# Shaping a nanobody against a VapC toxin

The starting design is a 112-residue nanobody that sits across helices and loops of its target, a VapC family toxin from a type II toxin-antitoxin system of an unclassified Ekhidna.

Target: MEKNNLLIDSQILIWSQHEPEKLSKKARDFLLDDRLIKWVSVVSIWELTVKITKGTLKFDFNWNHLFENQPFELLKVEVNHIDKTRTLPFIHKDPFDRLLIAQSIVEGIPLITSDKQIQLYDFPHFKA

Starting nanobody: EVQLVESGGGLVQAGGSLRLSCVASGITFSIRVMAWYRQPPGNERDWVATITIYRTRYADSVKGRFTVSRDNAKNTLYLQMNSLEPEDTATYYCWDFWYNIWGQGTLVTVSS

Folding the sequences together gives this model.
């Protein structure tokens, strides 16, 4: 039996580490479901790092703690993920979100997201 | 098996203080995402405070009066409650996010 996979967007990751009381019941249930492999993309790590450097995000992260002590797996960026962004409709303009959508599509891993612009794309996703 | 046990509740006059404890067993405490919730009589459970490796957070109704802390050597989470008001009357629960477990609760009654 094949395990189900879930790709986590940056906002859900922030809440899980800093403000778990803000998680919806649906997002919390997905994060706590041990039948799901929960993927965190290098893209999300990069996006969050950029925001911290700019001073627009006040949350810090210990990535070793996250991957060693919590049920997350790291999803690396591959050339075919990047290449897929070339064919995405221009609904969302943020390059981090576009690459995350492309990874979800190429890998066949549904994305959980509360971002309404991402939800307009035709691909498997869960509304958080 | 992971267990959480709250203690320290009781009857206190308005303006008084209490310190609640939540003792954990079966987990590595220093890396936990934990919270205090309270359930006033006849009402739903309300969030009170959160502690992670990064920060503490408080509900607006308790900011400046309540302090969450932990003692990793004793596997104990604390809630220091000062300037208690009758509206703070509730059963207080500690919660571990990743294990999704609750303690049995400890009753705090604040008399006017």
């Amino acid at each position: 039996m094949e395990k189900n996979n879930l790709l986590i967007d940056s906002q859900i990751l922030i809440w899980s580490q800093h403000e778990p009381e803000k998680l919806s019941k649906k997002a919390r249930d997905f994060l706590l479901d041990d039948r799901l492999i929960k993927w965190v993309s290098v893209v999300s790590i990069w996006e969050l790092t950029v925001k911290i450097t700019k001073g627009t995000l006040k949350f810090d992260f210990n990535w070793n703690h996250l991957f060693e002590n919590q049920p997350f797996e790291l999803l690396k960026v591959e050339v075919n993920h990047i290449d897929k962004t070339r064919t995405l409709p221009f609904i969302h303009k943020d390059p981090f979100d576009r690459l995350l959508i492309a990874q979800s599509i190429v890998e066949g891993i549904p994305l959980i997201t509360s971002d309404k612009q991402i939800q307009l794309y035709d691909f498997p996703h869960f509304k958080a | 098996e992971v267990q959480l046990v709250e203690s320290g509740g009781g009857l206190v006059q308005a303006g008084g203080s209490l310190r609640l404890s939540c003792v954990a067993s079966g987990i590595t405490f220093s890396i936990r995402v934990m919270a205090w919730y309270r359930q006033p009589p006849g009402n739903e459970r309300d969030w009170v405070a959160t502690i992670t490796i990064y920060r503490t957070r408080y509900a607006d109704s308790v900011k400046g009066r309540f302090t969450v802390s932990r003692d990793n050597a004793k596997n104990t989470l604390y809630l220091q409650m000062n300037s208690l008001e009758p509206e703070d009357t509730a059963t207080y629960y500690c919660w571990d996010f990743w294990y999704n477990i609750w303690g049995q609760g400890t009753l705090v009654t604040v008399s006017s």

Numbering runs sequentially along each chain, without an antibody scheme. In the binder's CDR2 loop, Tyr54 lies between target His18 and Phe61, while Arg57 pairs with two target glutamates. In CDR3, Phe97 and Trp98 cover a largely hydrophobic patch.

Every structure and binding outcome here is computed rather than measured. Each round mutates the parent, the best design so far.

## Round 1

Problem: Binder Tyr54 hydrogen-bonds to the target's Asn62 backbone, while binder Phe97 and Trp98 rest against target leucines and prolines. Assume Y54W/F97I/W98Y is introduced. Is binding predicted to drop?

Solution: Yes, sharply, and the parent stays. No reliable pose emerges, so contacts cannot tell us which mutation is responsible.

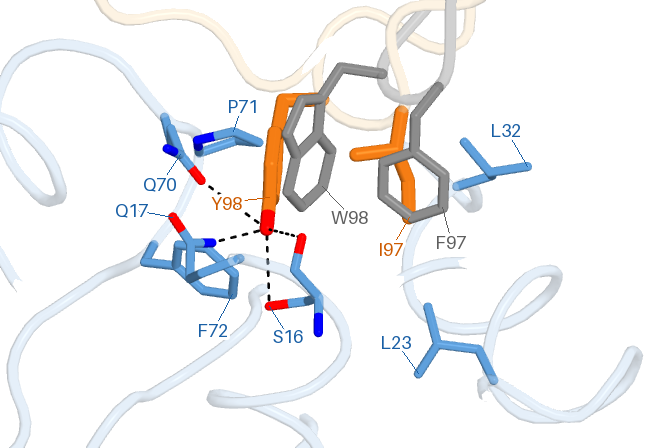
W98Y and F97I, with old side chains gray and new ones orange, beside target Leu23, Leu32 and Phe72 in blue. These views use one predicted model apiece and draw its polar contacts as dashes; the text counts only contacts that most of the models share.

## Round 2

Problem: Binder Thr50 touches target Pro20 and hydrogen-bonds to target Glu21; binder Asn100 meets target Leu32. Does T50I/N100V lose affinity?

Solution: Yes, predicted affinity falls. Ile50 keeps the proline contact, but its side chain cannot hydrogen-bond, and Val100 only grazes the leucine. Either loss may contribute.

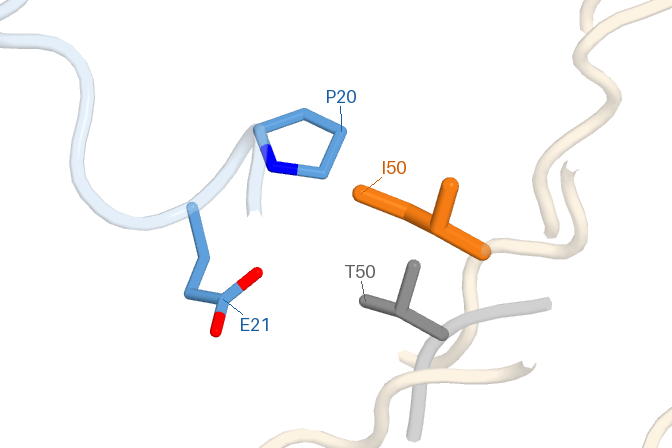
T50I beside target Pro20 and Glu21.

## Round 3

Problem: Binder Val33 and Phe97 both lean on target Pro20. In which direction does V33H/F97Y push binding?

Solution: Steeply downward in the prediction, with no dependable pose. Larger, more polar side chains may fit poorly around this proline.

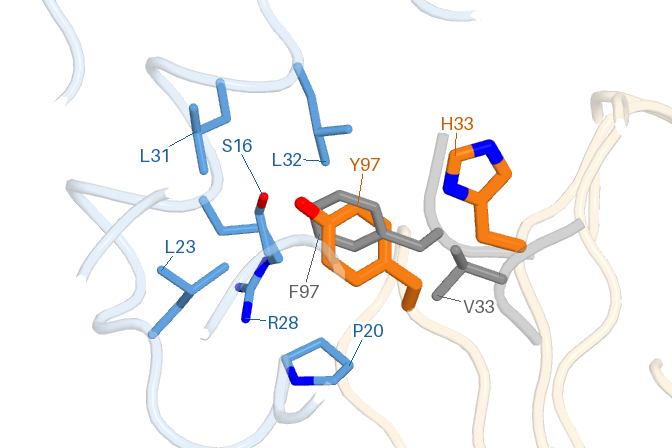
F97Y and V33H near target Pro20, Leu23 and Arg28.

## Round 4

Problem: Binder Phe29 and Met34 make no lasting target contact, whereas Phe97 touches target Pro20, Leu23, Arg28 and Leu32. Does F29V/M34L/F97M give the target a stronger partner?

Solution: Yes, a stronger predicted partner, which becomes the parent. Met97 retains only the proline contact, and binder Thr52 gains a hydrogen bond to the target's Gln17 backbone. The loops may settle differently, but no single mutation can take the credit.

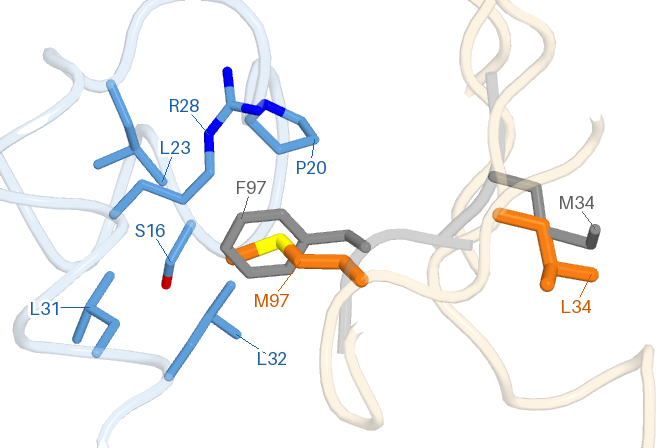
F97M and M34L with target Pro20, Leu23 and Leu32.

## Round 5

Problem: Binder Tyr54 contacts target His18, binder Arg57 forms salt bridges with target Glu19 and Glu21, and binder Trp98 meets target Phe72. Suppose we make Y54L/R57Y/W98Y. Is binding predicted to drop?

Solution: Yes, by a wide margin. No pose is trustworthy, plausibly because aromatic packing and charge pairing are disturbed together.

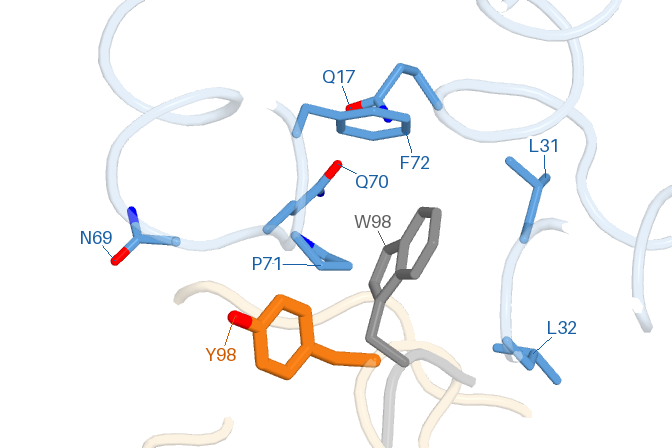
W98Y laid onto the parent's pose, near target Leu31, Pro71 and Phe72.

## Round 6

Problem: Binder Arg32 brushes target Asn69, and binder Tyr54 bonds to the target's Asn62 backbone. Does R32P/Y54F lose affinity?

Solution: Yes, modelled affinity is lost. The nanobody docks differently, with Pro32 on target Gln17, His18 and Pro20, and Phe54 on the patch that binder Trp98 occupies in the parent. Losing the tyrosine hydroxyl or stiffening CDR1 could explain the move.

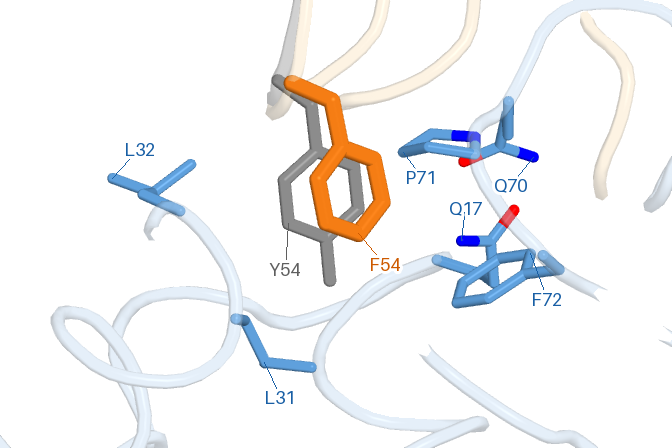
Y54F near target Leu31, Pro71 and Phe72, with the parent laid onto the new pose.

## Round 7

Problem: Binder Arg55 lies against target His18 and Phe59, and binder Asn100 against target Leu32. Which way does R55E/N100G push binding?

Solution: Downward, as computed. Glu55 hydrogen-bonds to the histidine but leaves the phenylalanine, and Gly100 scarcely reaches the leucine. Reduced packing may be the cost, or an added negative charge near target Glu19.

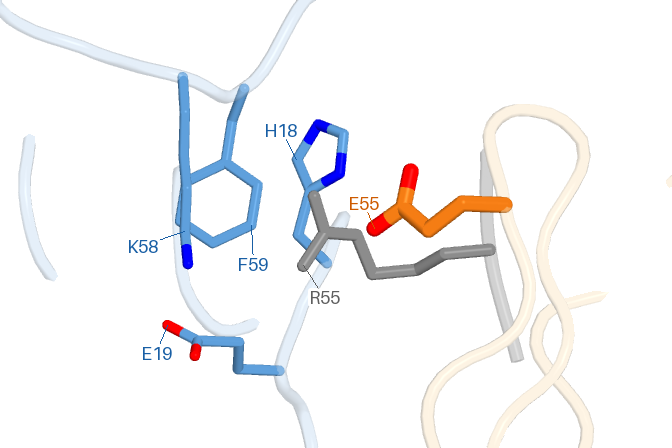
R55E beside target His18, Glu19 and Phe59.

## Round 8

Problem: Binder Ile31 touches target Asn69, while binder Trp98 spans target Ser16, Leu31, Gln70, Pro71 and Phe72. Is I31L/W98G a stronger partner than the parent?

Solution: No, it is predicted to be far weaker, and it finds no convincing pose. Glycine offers nothing to replace the broad indole ring, making W98G the likelier cause.

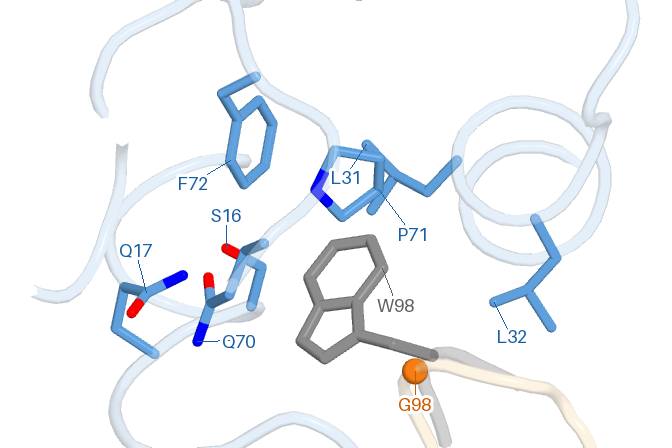
W98G laid onto the parent's pose, near target Leu31, Gln70 and Phe72.

## Round 9

Problem: Binder Ile53 rests on target His65, and binder Tyr54 nestles among target Gln17, His18, Asp60 and Phe61. With I53R/Y54N, is binding predicted to drop?

Solution: Yes, greatly. Both new side chains merely skim the target. Binder Thr52 picks up a hydrogen bond to target His18, apparently too little to repay the lost packing.

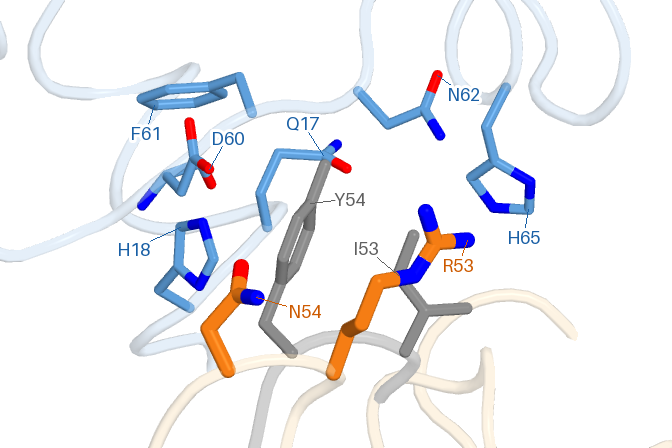
Y54N and I53R near target His18, Asn62 and His65.

## Round 10

Problem: Binder Arg55 contacts target His18 and Phe59, while binder Arg57 pairs with target Glu19 and Glu21. Does R55N/R57L lose affinity?

Solution: Yes, the predicted loss is large, and no pose is reliable. Leucine cannot form salt bridges, which suggests a cause, although this round cannot separate the mutations.

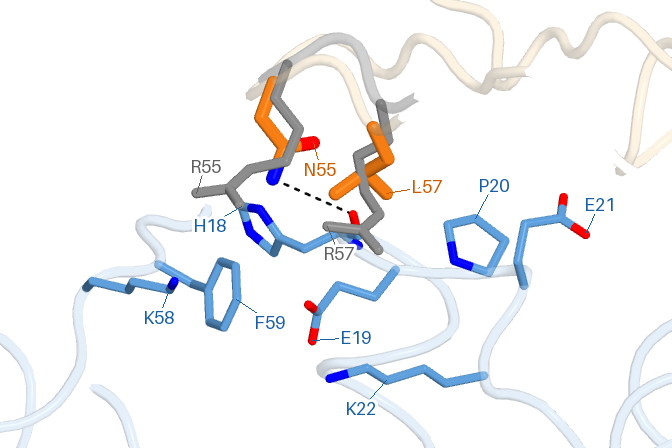
R57L and R55N near target His18, Glu19 and Glu21.

## Round 11

Problem: Binder Ile31 meets target Asn69, and binder Met97 meets target Pro20. In which direction does I31Y/M97F move binding?

Solution: Predicted binding goes down. Tyr31 lies on target His65, and Phe97 recovers target Leu23, Arg28 and Leu32. The contacts do not explain the decline: touching more of the target need not help.

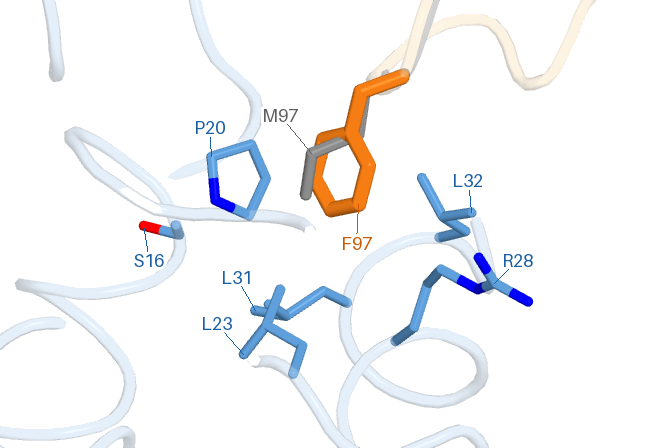
M97F among target Pro20, Leu23, Arg28 and Leu32.

## Round 12

Problem: Binder Arg32 hardly reaches target Asn69, while binder Arg55 lies along target His18 and Phe59. Does R32Q/R55N make a stronger partner?

Solution: Yes, it is predicted to, and it becomes the parent. Asn55 hydrogen-bonds to the target's His18 backbone, while Gln32 has no persistent contact. The new bond may help, though binder Thr50 and Thr52 lose theirs. Since R55N also appears in round 10, suspicion there shifts further toward R57L.

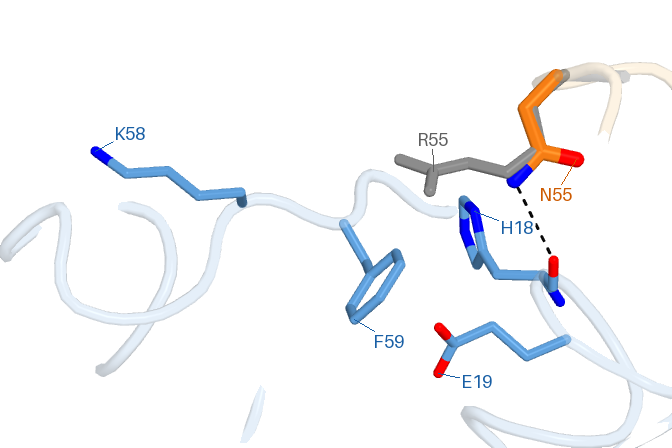
R55N beside target His18 and Phe59.

## Round 13

Problem: Binder Ile53 touches target His65, and binder Tyr54 still bonds to the target's Asn62 backbone. Assume I53F/Y54P is introduced. Is binding expected to drop?

Solution: Yes, severely, with no credible pose. Proline removes the aromatic ring and hydroxyl, and may also distort CDR2.

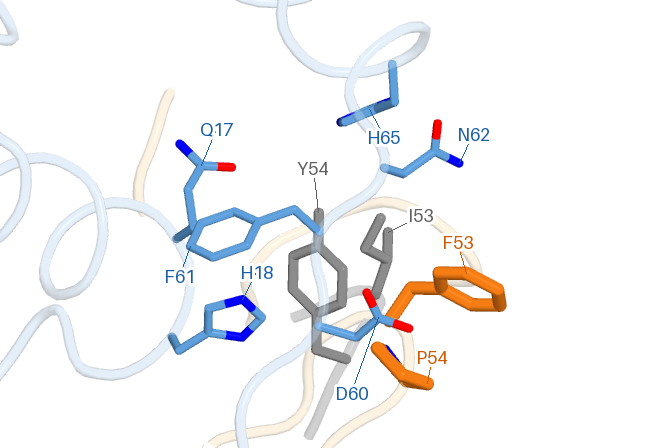
Y54P and I53F near target Phe61, Asn62 and His65.

## Round 14

Problem: Binder Ile31, Tyr54 and Arg57 touch target Asn69, Phe61 and Glu19, respectively. Does I31G/Y54M/R57Y lose affinity?

Solution: Yes, computed affinity plunges, and the pose is uncertain. Flexible methionine probably substitutes poorly for a flat ring, and neutral tyrosine cannot supply arginine's charge.

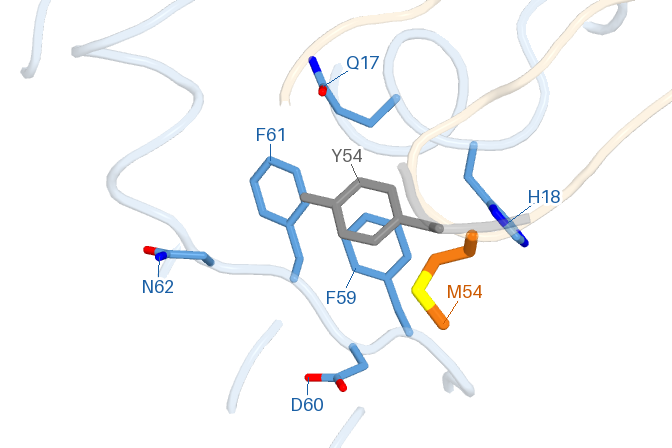
Y54M among target Gln17, His18, Asp60 and Phe61.

## Round 15

Problem: Binder Val33 sits against target Pro20, while binder Tyr99 has no consistent target contact. Which way does V33T/Y99R push binding?

Solution: Upward in the prediction, making this the parent. Thr33 only grazes the proline and Arg99 forms no lasting contact, but binder Trp95 and Met97 now reach target Leu32 and Pro20, respectively. The benefit may be indirect, through the seating of CDR3.

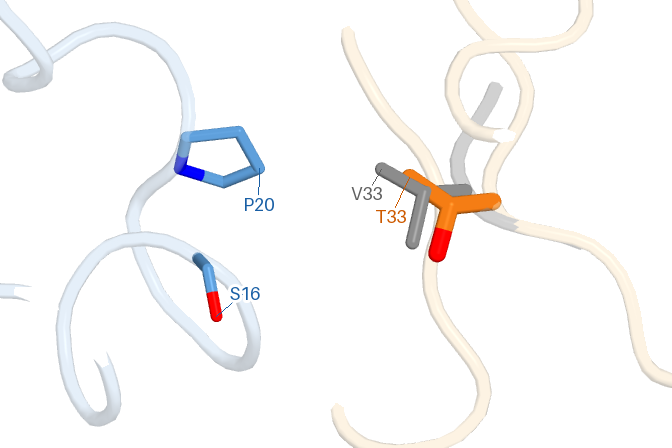
V33T beside target Ser16 and Pro20.

## Round 16

Problem: Binder Ile31 lightly touches target His65 and Asn69, and binder Arg57 bridges target Glu19 and Glu21. Does I31G/R57Y give the target a stronger partner?

Solution: No, a much weaker one is predicted. The Gly31 backbone hydrogen-bonds to target His65 and Tyr57 to target His18, but the salt bridges and binder Asn55's hydrogen bond disappear. The new bonds seem a poor exchange for charge pairing.

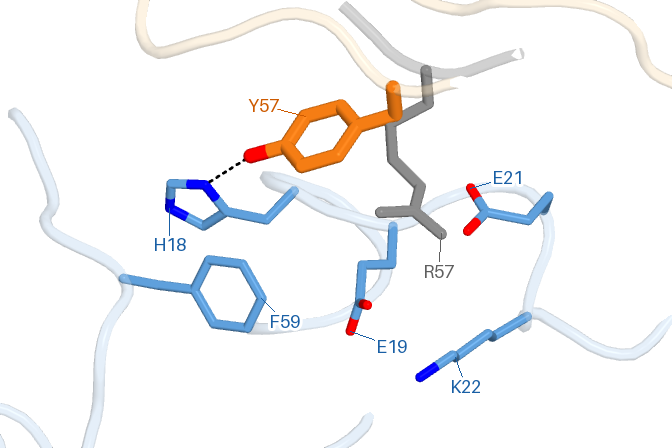
R57Y near target His18, Glu19, Glu21 and Phe59.

## What this target wants

The best design comes from round 15. It carries F29V/R32Q/V33T/M34L/R55N/F97M/Y99R and is predicted to bind far better than the start, with a confidently modelled interface.

Final nanobody: EVQLVESGGGLVQAGGSLRLSCVASGITVSIQTLAWYRQPPGNERDWVATITIYNTRYADSVKGRFTVSRDNAKNTLYLQMNSLEPEDTATYYCWDMWRNIWGQGTLVTVSS

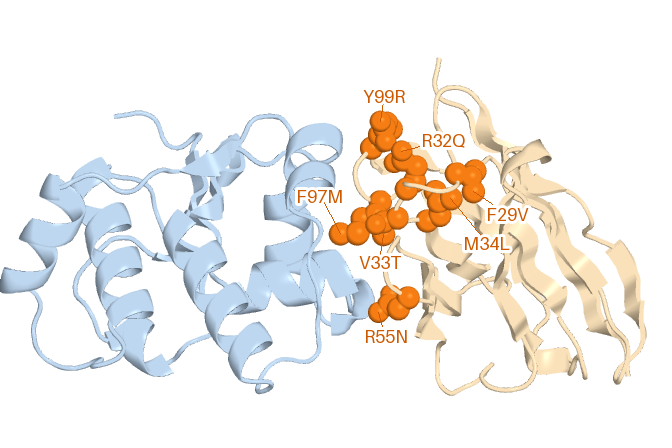
The final complex, with the target pale blue, the binder pale orange and side chains that differ from the start as orange spheres.

The predictions favor keeping three binder anchors. Tyr54 supplies a ring for packing and a hydrogen bond to the target's Asn62 backbone. Arg57 supplies positive charge for target Glu19 and Glu21, despite nearby target Lys22. Trp98 spreads a large aromatic surface over target Leu31, Leu32, Pro71 and Phe72. Every variant replacing one of these fares worse, though always alongside other mutations.

Around them, the predictions favor a small polar binder Thr50, hydrophobic Ile53 against target His65, Asn55 bonding to the target's His18 backbone, flexible Met97 on target Pro20, and Asn100 against target Leu32. They argue against shrinking the aromatic anchors, neutralizing binder position 57, or putting proline at binder positions 32 or 54. The predicted gains all come from grouped changes around intact anchors, including at positions that hardly meet the target.